The target was ribosomal silencing factor RsfS from Alphaproteobacteria.

Target sequence: MIPPSSTLADRVYAFLDENKALDIVKIDLEGKSAFADAMIVANGTSGRFVKNLADKLKEFFHKNGYTDIHIEGTTTCDWVLVDGHDVIVHLFRPEIRELYNLEKMWSADFKHVSEA

Starting nanobody (numbered sequentially, not by an antibody scheme): QVQLVESGGGVVQPGRSLRLSCAASGSISRIIEVGWYRQAPGKQRELVASIFPALGSTNYADSVKGRFTISRDNSKNTMYLQMNSLKPEDTAVYYCYALVITSVNGPVGDVEDYWGQGTQVTVSS

Computed backbone of the complex, before any changes:
Amino acid sequence: MIPPSSTLADRVYAFLDENKALDIVKIDLEGKSAFADAMIVANGTSGRFVKNLADKLKEFFHKNGYTDIHIEGTTTCDWVLVDGHDVIVHLFRPEIRELYNLEKMWSADFKHVSEA
Amino acid sequence: QVQLVESGGGVVQPGRSLRLSCAASGSISRIIEVGWYRQAPGKQRELVASIFPALGSTNYADSVKGRFTISRDNSKNTMYLQMNSLKPEDTAVYYCYALVITSVNGPVGDVEDYWGQGTQVTVSS
């Protein structure tokens, strides 16, 4: 009997934790969203850290059989979005998360954030 | 505590257009997805169109692709559904919906869906 396997979201959470992302929040969207099964929000300590983590996460998705992974916001790395299809990940610098965090999702616009 | 109010429904002839509006109020900052469902008499409620603001992505039911366009105006906290080339099969009550993050407890965030009261669209020859 095969034990219950972890979800992709659980594996992404663990990956972020192992790679020292901070304040990781997982939001289950299964059965409710037209776009994804989960959304994960986390912090990196700096823009360089956030960029490196986003690149590692894209590689992680590829190793797990997911292709066409899109990354947005890598120019400034204040707020980076990684679209892994079934799992969407938001990576922030801490001060940016305070401004645009879960309280700013409705107004999100990566173009405006990248210009800041 | 999100309130959604639809408007713009009515009776039109086939081939004509309507624009539906959905005004959002309350704790709207935590809305992560918005869109439209519709329900015809005797049918199950079905997705028409949705948008995930952070991605800028849109999703459309196959039956409306090329005819309907979802958009939003953040200055008015309002979402729109432009419905062109309307057919009798589009007759339904149209509901605005939103997915909202309602709480965050450490590593876990919860979401809830909110719905408007609906607006009737009738397409008749």
């Amino acid at each position: 009997m095969i034990p219950p396997s972890s979800t992709l979201a659980d594996r992404v959470y663990a990956f972020l934790d192992e790679n020292k992302a901070l304040d990781i929040v997982k939001i289950d969207l299964e059965g409710k969203s037209a776009f994804a099964d989960a959304m994960i929000v986390a912090n990196g300590t700096s823009g360089r850290f956030v960029k490196n983590l986003a690149d590692k996460l894209k590689e992680f998705f590829h190793k797990n059989g997911y292709t066409d992974i899109h990354i947005e916001g890598t120019t400034t790395c204040d707020w980076v979005l990684v679209d892994g299809h079934d799992v969407i990940v938001h990576l922030f610098r801490p001060e940016i998360r305070e401004l645009y965090n879960l309280e700013k999702m409705w107004s999100a616009d990566f173009k405006h954030v990248s210009e800041a | 505590q999100v309130q959604l109010v639809e408007s713009g429904g009515g009776v039109v002839q086939p081939g004509r257009s309507l624009r539906l509006s959905c005004a959002a109020s309350g704790s709207i900052s935590r809305i992560i997805e918005v869109g439209w469902y519709r329900q015809a008499p005797g049918k199950q409620r079905e997705l028409v169109a949705s948008i995930f603001p952070a991605l800028g992505s849109t999703n459309y039911a196959d039956s409306v692709k090329g005819r309907f366009t979802i958009s939003r105006d953040n200055s008015k906290n309002t979402m729109y559904l432009q419905m062109n080339s309307l057919k009798p099969e589009d007759t339904a009550v149209y509901y605005c919906y939103a997915l909202v993050i309602t709480s965050v407890n450490g590593p876990v965030g919860d979401v809830e869906d909110y719905w408007g009261q609906g607006t009737q669209v009738t397409v008749s020859s």

Every structure and binding outcome here came from prediction, not measurement.

## Round 1: S29I/E33D

In the binder's CDR1, S29 hydrogen-bonded to the backbone of target E103, M105 and W106, while E33 bonded to target S33 and the A34 backbone. Predicted affinity fell with S29I/E33D. I29 only grazed E103, and D33 kept S33 but lost A34, perhaps for lack of reach. Either substitution could have been responsible.

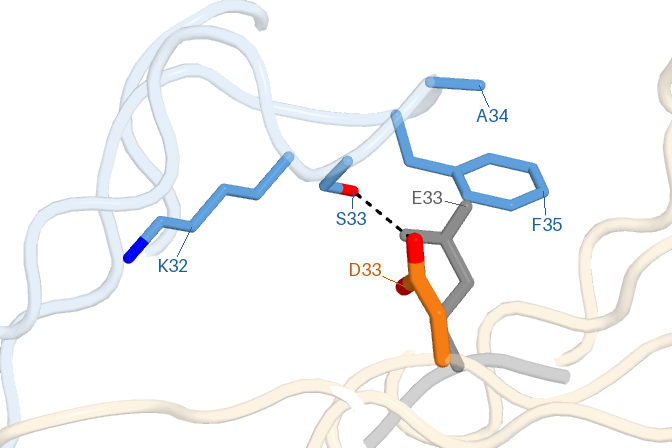
E33D beside target S33, A34 and F35, with the old side chain gray, the new one orange and target residues blue. In every panel, a dashed line is a polar contact in that particular model; the description keeps to bonds found in a majority of the models.

## Round 2: R30Y/V111N

Binder R30 lay against target E103, and V111 in CDR3 against target L29. The R30Y/V111N variant ranked lower. Y30 bonded to E103 and N111 to target D28 and K32, but the L29 contact went, as did binder S29's bonds to E103 and M105. These losses may have outweighed the new polar contacts.

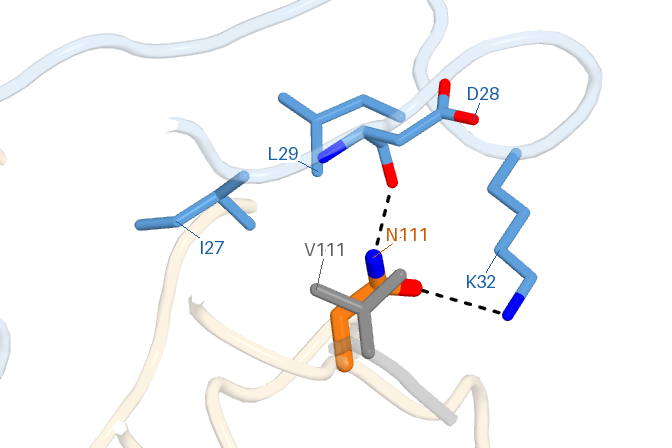
V111N among target I27, D28, L29 and K32.

## Round 3: S29A

S29A removed the hydroxyl from the serine that met target E103, M105 and W106. Predicted affinity held steady, and the starting design remained the current lead. Alanine lost the bond to E103 but kept the main-chain pairing with M105 and W106, suggesting that the hydroxyl was dispensable.

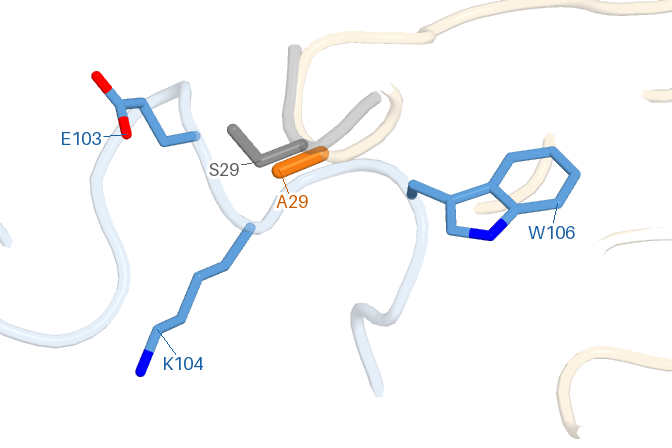
S29A near target E103, K104 and W106.

## Round 4: P53Y

P53Y replaced a CDR2 proline resting on target W106. The variant ranked about level and was not kept. Tyrosine only brushed W106 and CDR1 lost backbone bonds to it, possibly offset by a new bond from binder N59 to target A34.

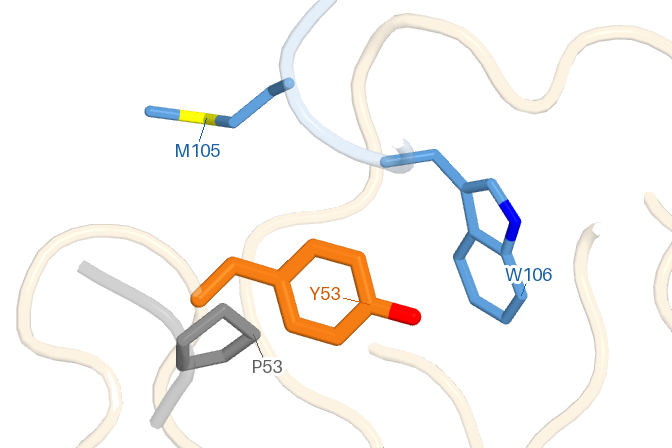
P53Y beside target M105 and W106.

## Round 5: F52Y/D113S

Binder F52 sat against target F35 and I88, whereas D113 had no lasting contact. Predicted affinity rose with F52Y/D113S, which became the current lead. Y52 kept the ring's contacts and added packing and a hydrogen bond with target H90, while S113 merely skimmed target K32. A hydroxyl suits a histidine at the edge of a nonpolar patch, making Y52 the likelier contributor, though it was not tested alone.

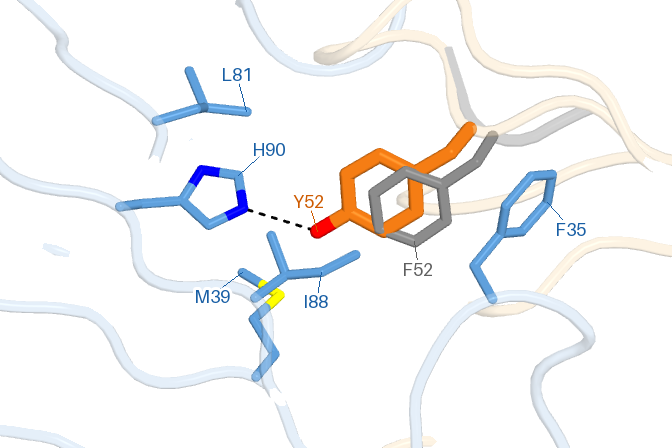
F52Y with target F35, I88 and H90.

## Round 6: G109A

G109A added a methyl group to a CDR3 glycine whose backbone paired with target K26. The calculation disfavored it. Alanine retained that pairing and gained contact with target I27, so the contacts did not explain the decline. The loop may need a conformation that glycine adopts more easily.

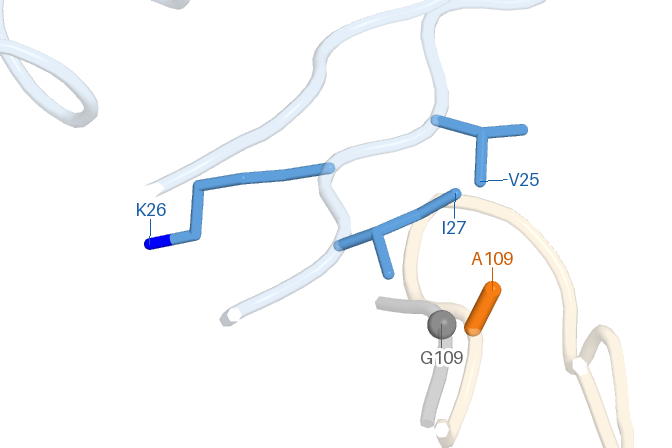
G109A alongside target V25, K26 and I27.

## Round 7: R30G/L55G

In the current lead, R30 had no stable partner, and L55 touched target L81, D83 and I88. R30G/L55G ranked higher and was carried forward. G30 formed a main-chain bond with target E103, and binder S29 and I31 regained bonds to target E103 and W106, respectively. G55 made only faint contact. Glycine may have let CDR1 settle against the target backbone, but the two substitutions were not separated.

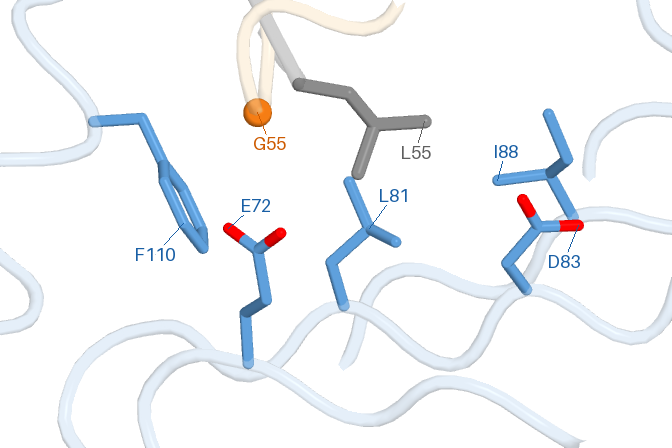
L55G near target E72, L81, D83, I88 and F110.

## Round 8: P107T

P107T changed a CDR3 residue that leaned on target Y13 and paired with the target K26 backbone. Predicted affinity was essentially unchanged, so proline stayed. Threonine made the same contacts, which suggested that they did not require the proline ring.

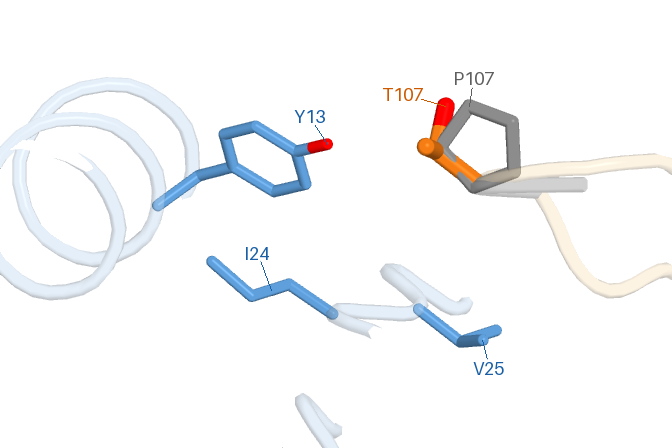
P107T beside target Y13, I24 and V25.

## Round 9: I28L/S29D

Binder I28 rested on target W106, and S29 bonded to the backbone of target E103, M105 and W106. The calculation had no clear preference for I28L/S29D, and the current lead stood. L28 made only glancing contacts, and D29 touched E103 without the serine's bonds. Binder I32 regained target L29, though whether that compensated was unclear.

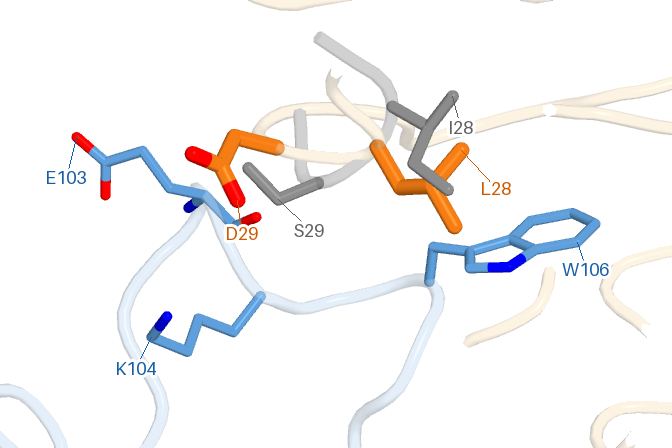
I28L/S29D near target E103, K104 and W106.

## Round 10: I32Y/N59H

Binder I32 nestled against target M39 and M105, while N59 touched target F35 and bonded to the A34 backbone. With I32Y/N59H, predicted affinity fell sharply. Y32 kept both methionines and added target L29, and H59 contacted A34 and F35 without the hydrogen bond. That missing bond, or a bulky phenol in a nonpolar site, could account for the drop.

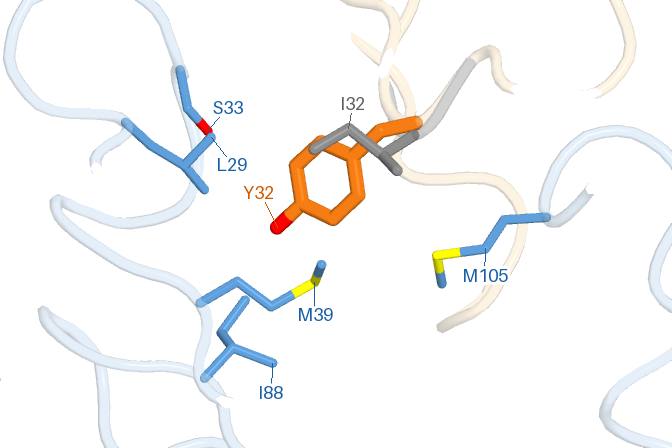
I32Y among target L29, M39, I88 and M105.

## Round 11: I101Q/G109A

In CDR3, I101 contacted target I27 and L102, and G109 paired with target K26. I101Q/G109A ranked far lower. Q101 lost L102, and CDR1 lost main-chain bonds to target M105 and W106, although A109 added one to target D28. G109A alone had cost less in an earlier lead, so a polar amide in this hydrophobic patch probably added to the harm.

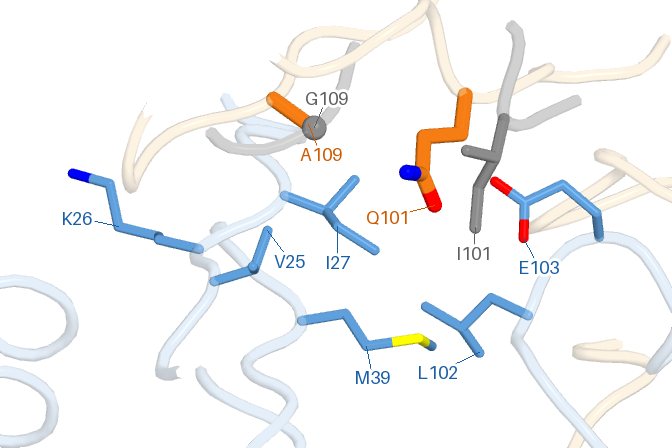
I101Q/G109A with target K26, I27 and L102.

## Round 12: E33R/S50A

Binder E33 hydrogen-bonded to target S33 and A34, and both it and binder S50 touched target F35. E33R/S50A was strongly disfavored by the calculation. No reliable binding arrangement emerged, so new contacts could not be assigned. A long, positive arginine would plausibly fail to replace glutamate as a hydrogen-bond acceptor, though S50A may have contributed.

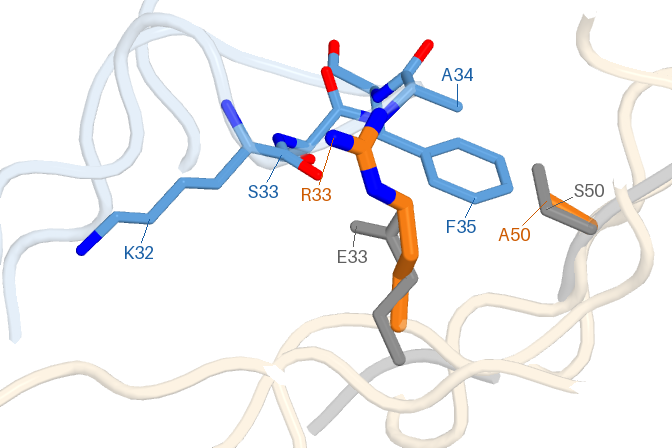
E33R/S50A overlaid on the earlier design's pose, beside target K32, S33, A34 and F35.

## Round 13: G109L

G109L put a large aliphatic side chain on the residue paired with target K26. Predicted affinity decreased. L109 kept that pairing, bonded to target D28 and touched target V25, but binder V104 and V111 lost their respective contacts with target V25 and I27. As with alanine, extra contact did not help, again suggesting that the loop's shape depended on glycine.

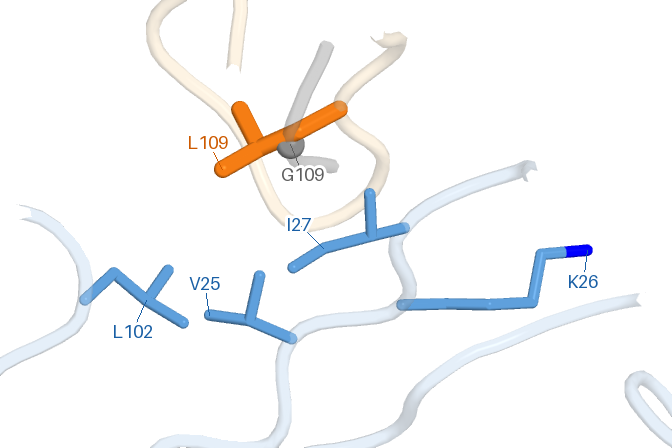
G109L alongside target V25, K26, I27 and L102.

## Round 14: S29D/L99Q

Binder S29 bonded to target E103, M105 and W106, and L99 lay over target K32 and S33. S29D/L99Q ranked alongside the current lead and was not adopted. D29 kept the main-chain pairing and exchanged the E103 bond for one to target S107. Q99 lost S33 but bonded to the K32 backbone. These trades may have roughly balanced.

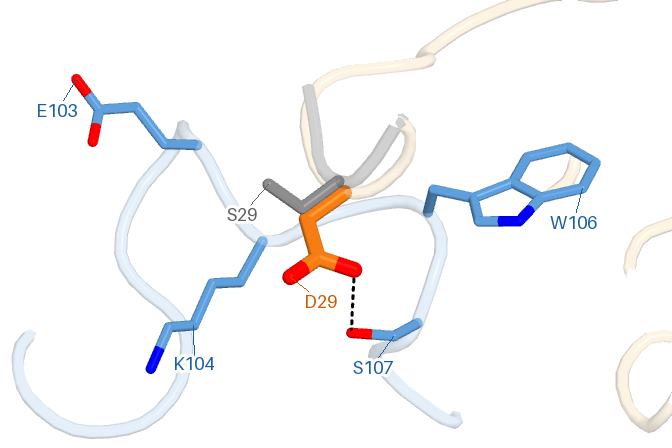
S29D near target E103, K104, W106 and S107.

## Round 15: G30F/G109A

G30F/G109A replaced glycines whose backbones bonded to target E103 and K26, respectively. The pair ranked lower. A109 again kept K26 and touched target I27, while F30 lost its bond and only grazed target L102. Binder S29 also lost its pairing with target M105 and W106. Phenylalanine may have unsettled CDR1, but G109A alone could explain the decrease.

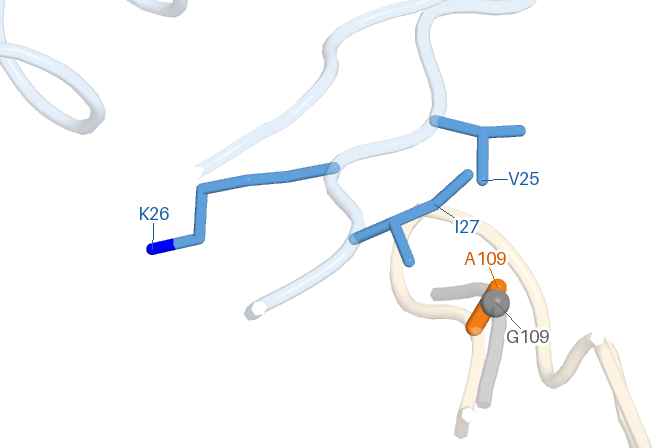
G109A next to target V25, K26 and I27.

## Round 16: P53L

P53L exchanged the proline on target W106 for leucine. Predicted affinity increased, and this variant became the current lead. L53 stayed against W106, and binder N77 gained packing on that tryptophan as binder V34 lost it. Leucine may fit the indole better than either the compact proline or the larger tyrosine of round 4.

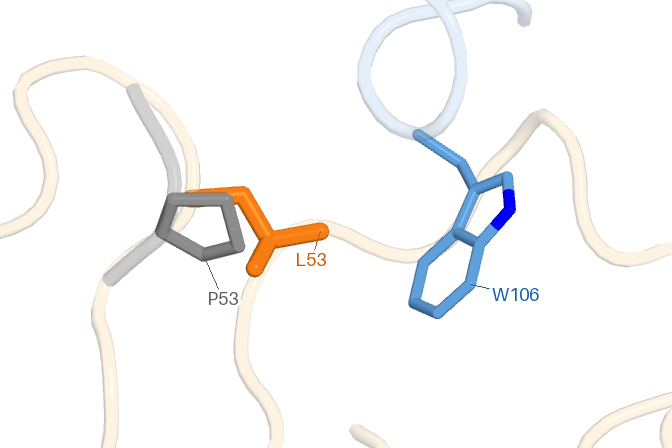
P53L beside target W106.

## Round 17: A54P/S113D

Binder A54 touched target W79, and S113 lay at the fringe of target K32. A54P/S113D left predicted affinity about where it was and was not kept. P54 contacted target H90 instead of W79, and D113 remained peripheral. Restoring aspartate without evident cost was consistent with F52Y having driven the gain in round 5.

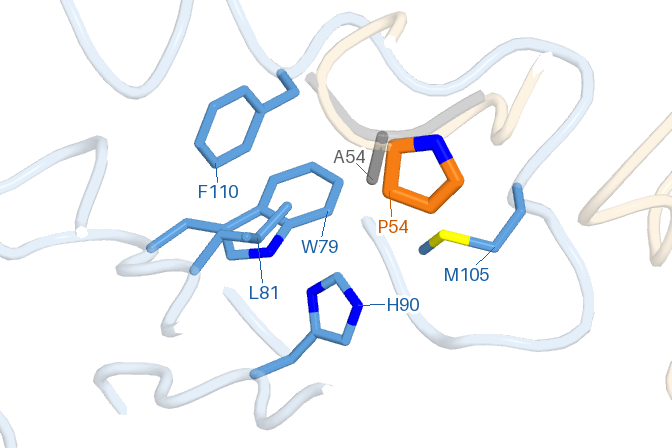
A54P near target W79, L81 and H90.

## The final design and what the predictions favored

The best design came from round 16 and carried R30G/F52Y/P53L/L55G/D113S. It ranked far higher than the start, with a confidently predicted interface.

Final sequence: QVQLVESGGGVVQPGRSLRLSCAASGSISGIIEVGWYRQAPGKQRELVASIYLAGGSTNYADSVKGRFTISRDNSKNTMYLQMNSLKPEDTAVYYCYALVITSVNGPVGDVESYWGQGTQVTVSS

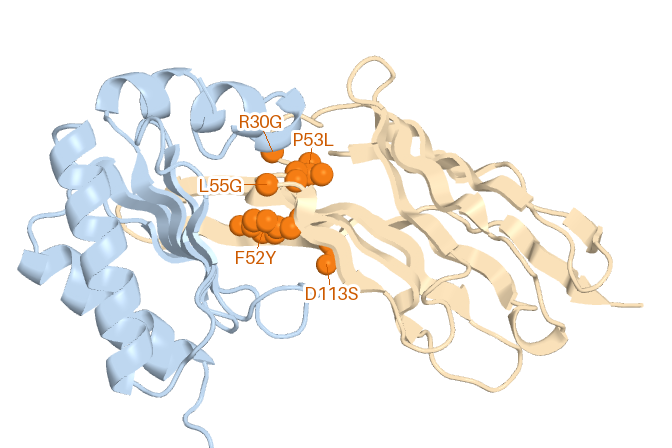
The final complex, with the target pale blue, the binder pale orange and side chains that differ from the start as orange spheres.

The predictions favored a binder that surrounded target W106, using I28, I31, L53 and framework R72 and N77, while CDR1 paired with the nearby target backbone. Leucine was the best residue tried at binder position 53. Glycines at 30 and 55 were favored together, with their separate effects unknown.

Around target S33, A34 and F35, the preferred designs kept the hydrogen-bonding side chains of binder E33 and N59, with a tyrosine at 52 that also reached target H90. Aliphatic residues at binder 32, 101 and 111 covered the nonpolar surface of target I27, L29, M39, L102 and M105. CDR3 paired with the target K26 backbone through positions 107 and 109, of which 107 tolerated threonine.

The clearest thing to avoid was a side chain at binder 109, where alanine and leucine each lowered predicted affinity despite adding contacts. The steepest predicted losses came with I32Y/N59H, I101Q/G109A and E33R/S50A. Although these were tested only as pairs, they argued for caution with extra bulk at 32, polarity at 101, or any loss of the hydrogen bonds made by 33 and 59.